Nanobody mutations against an ArpU family transcriptional regulator

The nanobody covered a mostly helical surface of the ArpU family transcriptional regulator from the Bacillus cereus group, where an acidic stretch lies beside a more hydrophobic helix near the C-terminus. All structures and binding outcomes here were computed, and none was measured experimentally.

Target sequence: MERQLTLLPAIDDKKVQKDLLDEDERKIVERKFLTNERVKDSDVYHDLLLKKTYFYEKKQSAVKLIATALGII

Starting nanobody: QVQLQESGGGLVQAGGSLRLSCAGSGRTDGIVLTAWFRQAPGKEREFVSSISKGGSFTVYRDSVKGRFTIARDNAANAVYLQMNSLKPEDTAVYYCAALDREELRYYWGQGTQVTVSS

In silico complex, binder last:
Amino acid sequence: MERQLTLLPAIDDKKVQKDLLDEDERKIVERKFLTNERVKDSDVYHDLLLKKTYFYEKKQSAVKLIATALGII
Amino acid sequence: QVQLQESGGGLVQAGGSLRLSCAGSGRTDGIVLTAWFRQAPGKEREFVSSISKGGSFTVYRDSVKGRFTIARDNAANAVYLQMNSLKPEDTAVYYCAALDREELRYYWGQGTQVTVSS
Repeated sequence: MERQLTLLPAIDDKKVQKDLLDEDERKIVERKFLTNERVKDSDVYHDLLLKKTYFYEKKQSAVKLIATALGII
Repeated sequence: QVQLQESGGGLVQAGGSLRLSCAGSGRTDGIVLTAWFRQAPGKEREFVSSISKGGSFTVYRDSVKGRFTIARDNAANAVYLQMNSLKPEDTAVYYCAALDREELRYYWGQGTQVTVSS
């Protein structure tokens, strides 16, 4: 699931992302999945000033929304 | 809480066109995505197309790209699937589905039959 989303650059338009994702979900997607660098989850939630549990809740929501919108699930 | 009503199905010759409509009613404010699926006899239901609530994000199954167009009419609270250049393999029951953001699950319509004769 996450690997497919990393390989699906069709969701790189910021207006499109705002139409589907909330602000925190979009920031996570941009930092974790739409970059050439491998980034640790802890670096992302530390930089975004998010609690660990909230970060994983939002990451999971973002992945499900994108996968659903792409017809993968 | 959201209710979906499909319409516009029918019998059409190969190469022809149909426009499916999905009218939404009830509680629609949590819906972030509307999609079309289809199911042919003896096959699993498959994704056809989706459109975000704002209309700026659309996805198509590869086999329908260039032939089908999904669109949203906010004033009518409706989503449409324009199907052109229809082929016999497009024959299926077409379902409209709305994704609720909080529950992260689809609510489904009843389906509308599309039959494409050769």

Numbering runs sequentially along each chain, without an antibody scheme. Initially, the binder's CDR2 loop surrounded target Asp19 with hydrogen bonds from Ser52, Gly54, Gly55 and Ser56. In CDR3, Arg101 formed salt bridges with target Asp22 and Glu25, while Leu99, Leu104 and Tyr106 lay along the target helix bearing Thr68.

Y106F made predicted affinity fall sharply. Tyr106 in CDR3 had rested against target Thr68, and without its hydroxyl the nanobody could not be placed reliably. That packing contact alone does not explain so large a loss.

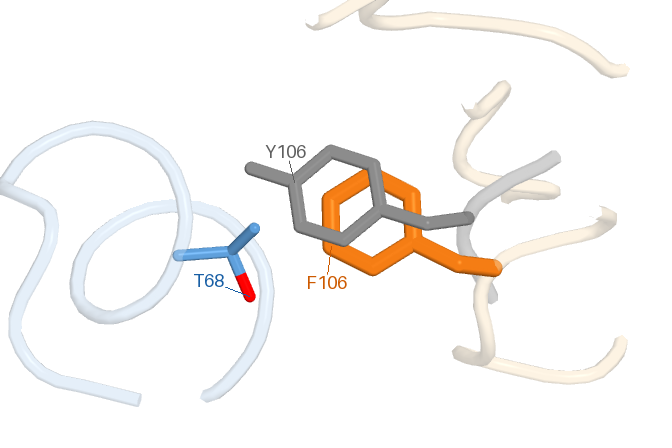
Y106F beside target Thr68, with the old side chain gray, the new one orange and the target blue. Here and below, any dashes link polar atoms that lie close in one sampled model; only those that persist from model to model count as bonds in the text.

With L99F, predicted affinity rose, and this variant became the best design so far. Leu99 in CDR3 had reached only target Thr68, whereas phenylalanine also covered Lys64 and Leu65, probably because its broad ring spanned more of the helix. Target Leu65 also gained contact with binder Arg101 and lost it with Leu104.

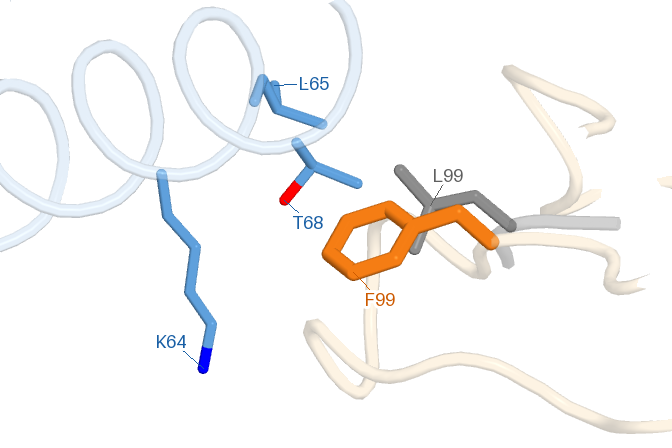
L99F with target Lys64, Leu65 and Thr68.

G54R/S56D sent predicted affinity far down. Both CDR2 residues had hydrogen-bonded to target Asp19, with Ser56 also touching Lys15, and no dependable complex emerged afterward. The new aspartate may have repelled Asp19, although losing the flexible glycine could also have mattered.

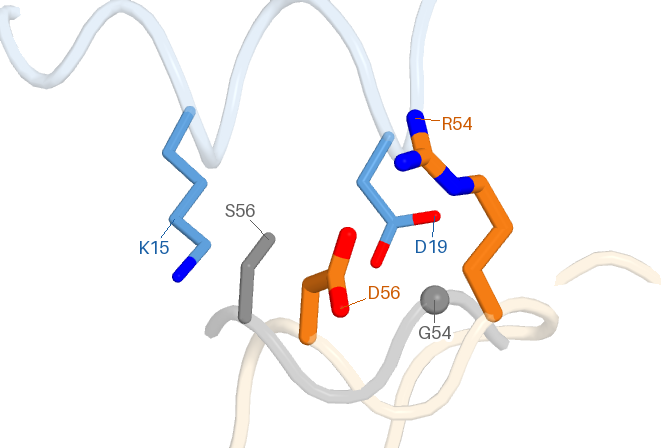
G54R/S56D near target Lys15 and Asp19.

Predicted affinity fell steeply with G55Y. The backbone of binder Gly55 had bonded to target Asp19, and the variant had no convincing binding position. Glycine allows turns that other residues strain to adopt, so tyrosine may have distorted the loop.

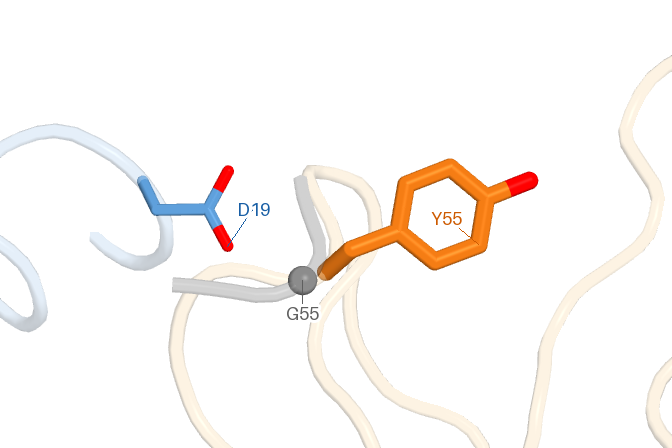
G55Y beside target Asp19.

F99Y/R101H caused a large fall in predicted affinity. Binder Phe99 had covered the helix, while Arg101 paired with target Asp22 and Glu25 and bonded to the Leu20 backbone. The new contacts were uncertain. Histidine, shorter and mostly neutral, would probably lose those salt bridges, but the mutations were not separated.

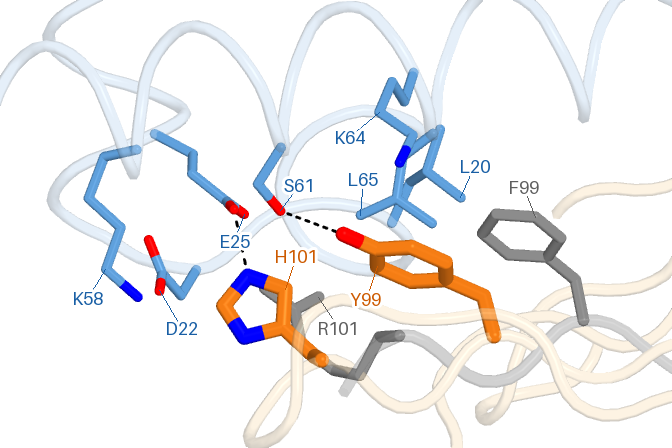
F99Y/R101H with target Asp22, Glu25, Lys64 and Leu65.

For V32L/R101K/Y106R, predicted affinity dropped heavily. Val32 in CDR1 had only grazed target Leu20 and Leu65, while binder Arg101 held the acidic pair and Tyr106 met target Thr68. Lysine keeps the charge without arginine's spread of hydrogen-bond donors, but with no trustworthy structure, none of the three can be singled out.

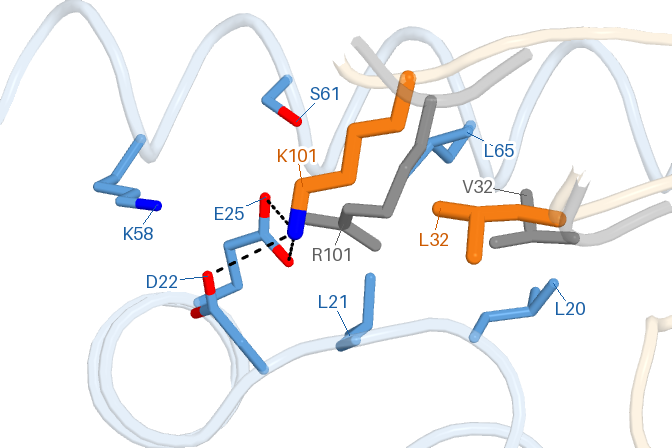
V32L and R101K near target Leu20, Asp22, Glu25 and Leu65.

V59I lowered predicted affinity. Both valine and isoleucine at this CDR2 position touched target Leu70, so the contacts do not explain the cost of the extra carbon.

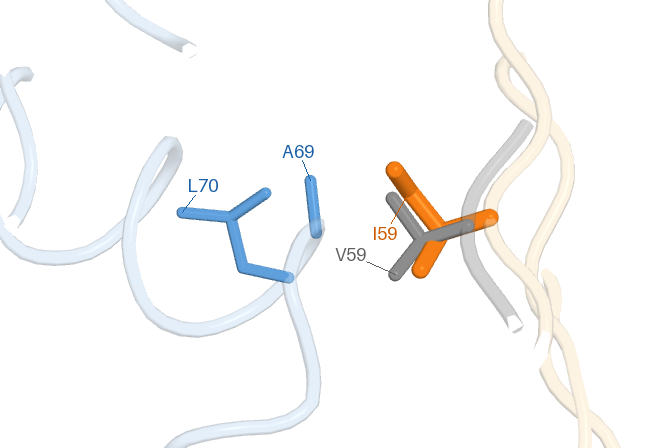
V59I beside target Ala69 and Leu70.

Predicted affinity fell a long way with K53H/S56R/R101M. Binder Lys53 had only brushed target Asp19, whereas Ser56 hydrogen-bonded to it. The variant's placement was unresolved. Methionine cannot reproduce the salt bridges of binder Arg101, which is one plausible cause.

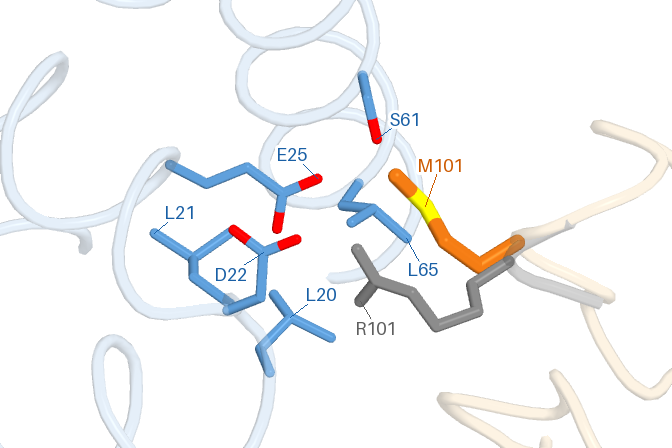
R101M overlaid on the earlier design's pose, near target Asp22 and Glu25.

S56P/F99N/L104M brought a steep fall in predicted affinity. Binder Phe99 and Leu104 had both met target Lys64, and no reliable arrangement remained. Proline lacks the backbone NH that binder Ser56 could offer target Asp19, and asparagine gives up the aromatic surface, so either might have hurt.

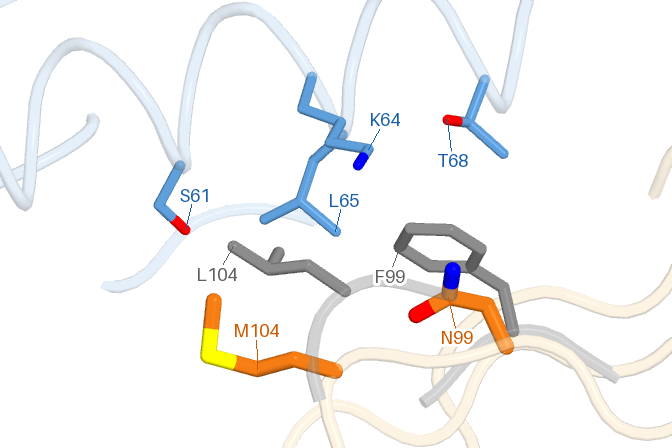
F99N and L104M overlaid on the earlier pose, with target Lys64, Leu65 and Thr68.

After L33T/G54Y/G55K, predicted affinity was far lower. Leu33 in CDR1 had lain against target Thr68 and Ala69, and both glycines had bonded to target Asp19. The modelled complex was too uncertain to interpret, but a strained turn or reduced hydrophobic contact could have contributed.

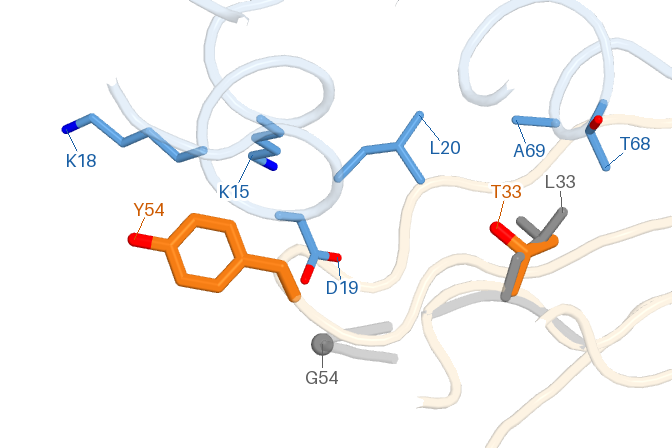
L33T and G54Y overlaid on the earlier pose, with target Asp19, Thr68 and Ala69.

G55Y/R101L/Y106Q cut predicted affinity severely. It altered residues contacting target Asp19, the acidic pair and Thr68, and left no credible binding mode. G55Y had been very damaging alone, so this says little about the other two mutations.

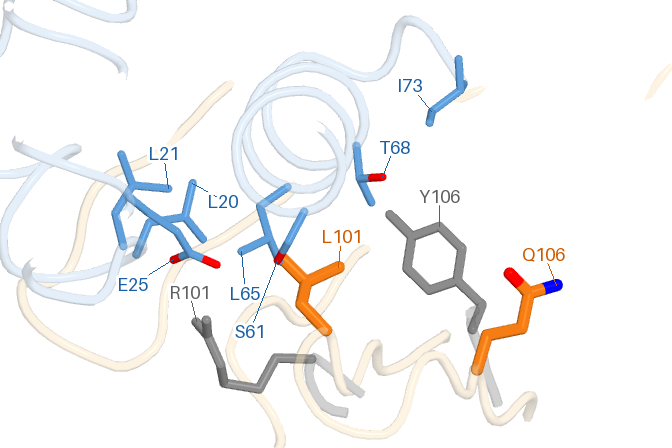
R101L and Y106Q overlaid on the earlier pose, near target Glu25, Leu65 and Thr68.

With S52T/F57L, predicted affinity rose sharply, and both CDR2 mutations joined L99F in the best design so far. Thr52 kept the hydrogen bond to target Asp19 and added contact with Leu20, plausibly through its extra methyl group. Leu57 still touched target Val16 but no longer Ala69. Elsewhere, binder Leu104 regained target Ser61 and Leu65, while framework Phe47 lost target Leu70. Neither mutation can be credited alone.

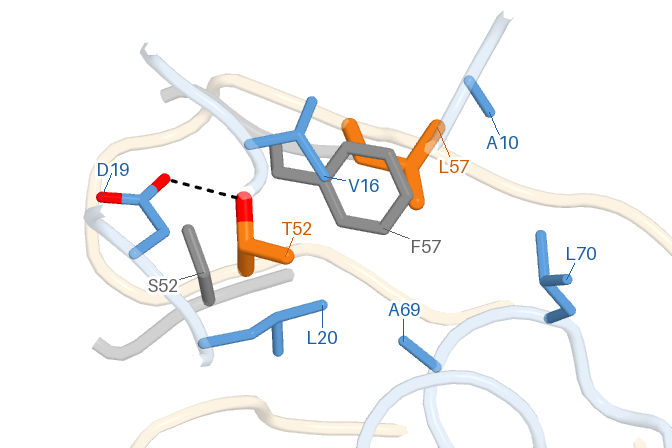
S52T/F57L with target Val16, Asp19, Leu20 and Ala69.

L33I/K53R/S56H raised predicted affinity, and all three were carried forward. Binder Ile33 kept target Thr68 and Ala69 and added Leu20. Where lysine had made little contact, binder Arg53 lay against target Asp19 and hydrogen-bonded to the backbone of Lys18 and Asp19. Binder His56 preserved serine's hydrogen bonds and also pressed against Asp19. Together they seem to have enclosed this patch more fully.

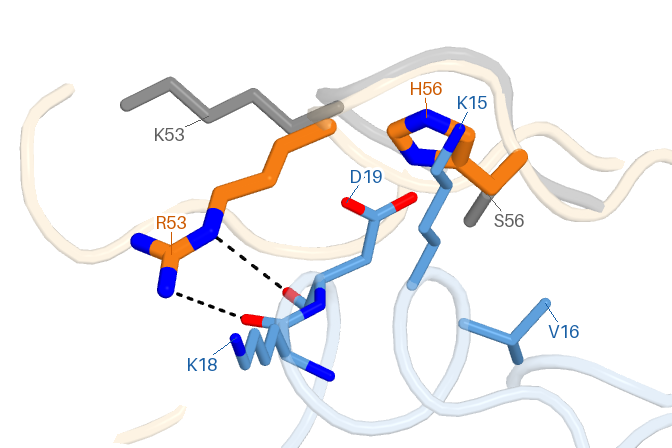
K53R and S56H with target Lys15, Val16, Lys18 and Asp19.

Predicted affinity plunged with T52L/H56S/L57P. These CDR2 residues had gripped the target around Val16 and Asp19, and their replacements could not be located with confidence. Serine had been tolerated at position 56 earlier, making the lost Thr52 hydroxyl or proline's constrained backbone likelier causes.

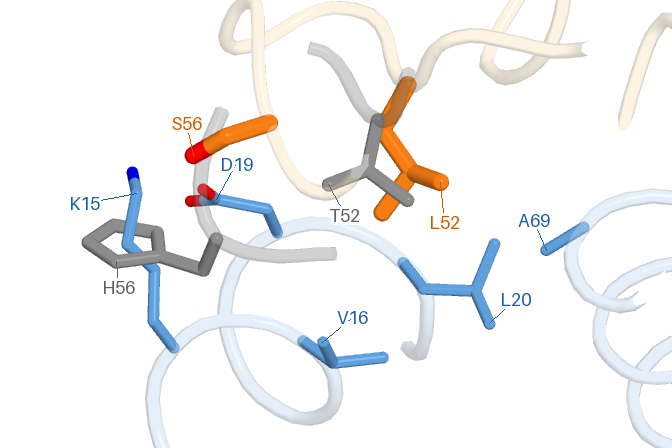
T52L and H56S near target Val16, Asp19 and Leu20.

S50Y produced a large drop in predicted affinity. Like serine, tyrosine at this CDR2 position bonded to the backbone of target Ala69, and it added packing against Ala69 and Ile72. However, binder Phe47 shifted from target Gly71 to Ile72, and binder Val59 and Phe99 lost target Leu70 and Lys64, respectively. The bulky ring may have displaced its neighbors.

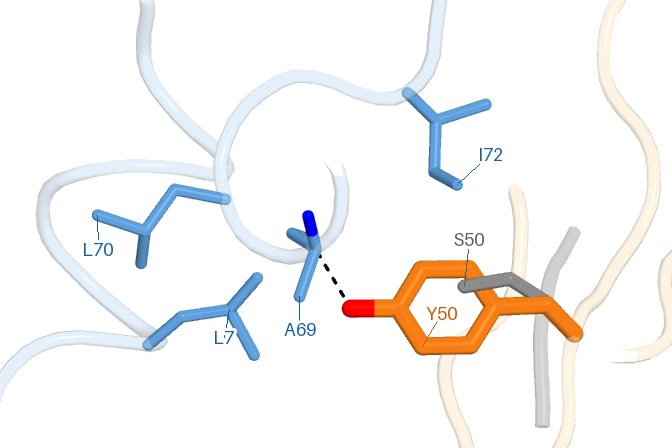
S50Y with target Ala69, Leu70 and Ile72.

With S50W/G55H, predicted affinity fell drastically. Two small binder residues that had bonded to target Ala69 and Asp19 became rings, and no clear bound arrangement resulted. Crowding or loop strain would fit the earlier tyrosine variants at these positions.

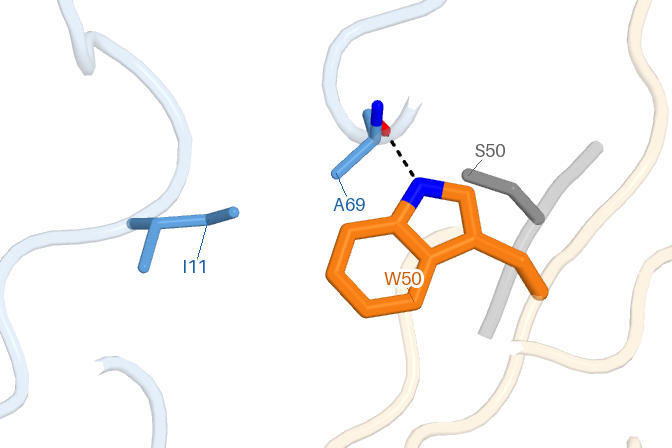
S50W near target Ile11 and Ala69.

I33V/L57R reduced predicted affinity. The shorter Val33 no longer reached target Leu20, while Arg57 kept target Val16 and added Leu70. Binder Ser50 also lost its hydrogen bond to target Ala69, and the losses apparently outweighed the gain.

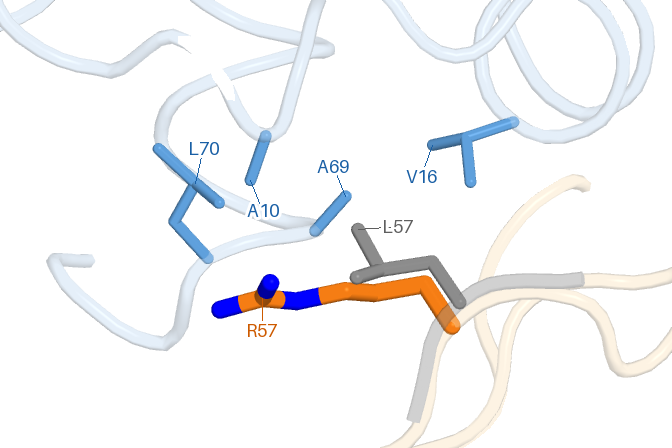
L57R with target Val16, Ala69 and Leu70.

A sharp fall in predicted affinity followed G55T/L104G. Binder Leu104 had touched target Ser61 and Leu65 and bonded through its backbone to Lys64. The variant's contacts could not be established, but glycine offers no side chain for packing, and branched threonine may have strained the turn around target Asp19.

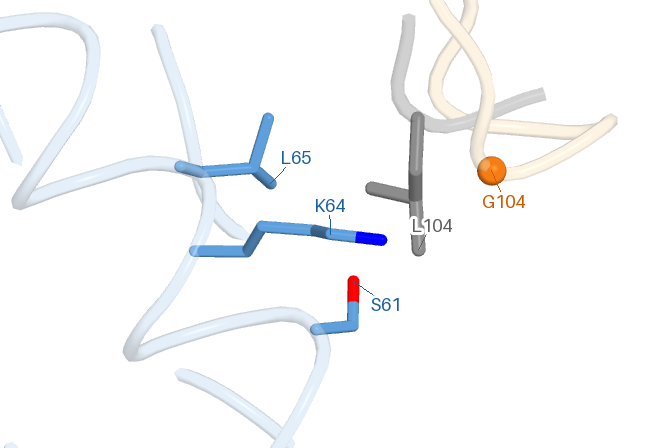
L104G beside target Ser61, Lys64 and Leu65.

The best design overall carried L33I/S52T/K53R/S56H/F57L/L99F. Its predicted affinity was far above that of the start, and its interface was modelled with confidence.

Final nanobody: QVQLQESGGGLVQAGGSLRLSCAGSGRTDGIVITAWFRQAPGKEREFVSSITRGGHLTVYRDSVKGRFTIARDNAANAVYLQMNSLKPEDTAVYYCAAFDREELRYYWGQGTQVTVSS

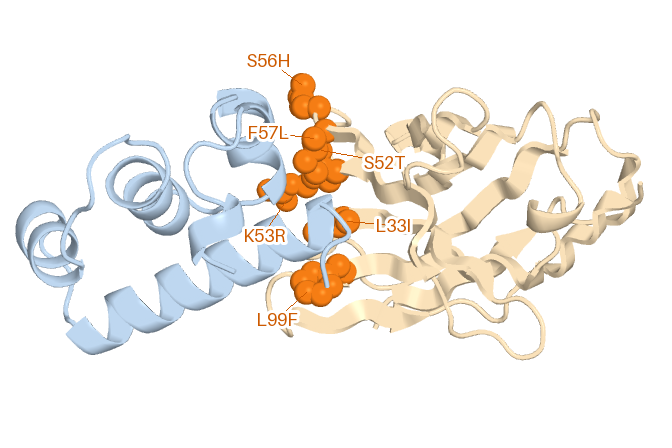
The final complex, with the target pale blue, the binder pale orange and the mutated side chains as orange spheres.

The predictions favor a binder that surrounds target Asp19 with hydrogen bonds and covers the neighboring Val16 and Leu20. In the best combination, binder Gly54 and Gly55 supplied backbone bonds, Thr52, Arg53 and His56 combined hydrogen bonding with packing, and Ile33 and Leu57 added aliphatic contact. Along the target's C-terminal helix, they favor phenylalanine at binder position 99, with Leu104, Tyr106 and Val59 retained and a small serine at 50. Binder Arg101 appears worth keeping opposite target Asp22 and Glu25, although it was never mutated alone.

The clearest things to avoid, according to the predictions, are bulky rings at binder positions 50 and 55, removal of the Tyr106 hydroxyl and, less severely, isoleucine at 59. Proline in CDR2 and an acidic side chain beside target Asp19 also looked unfavorable, but that evidence came only from combined mutations.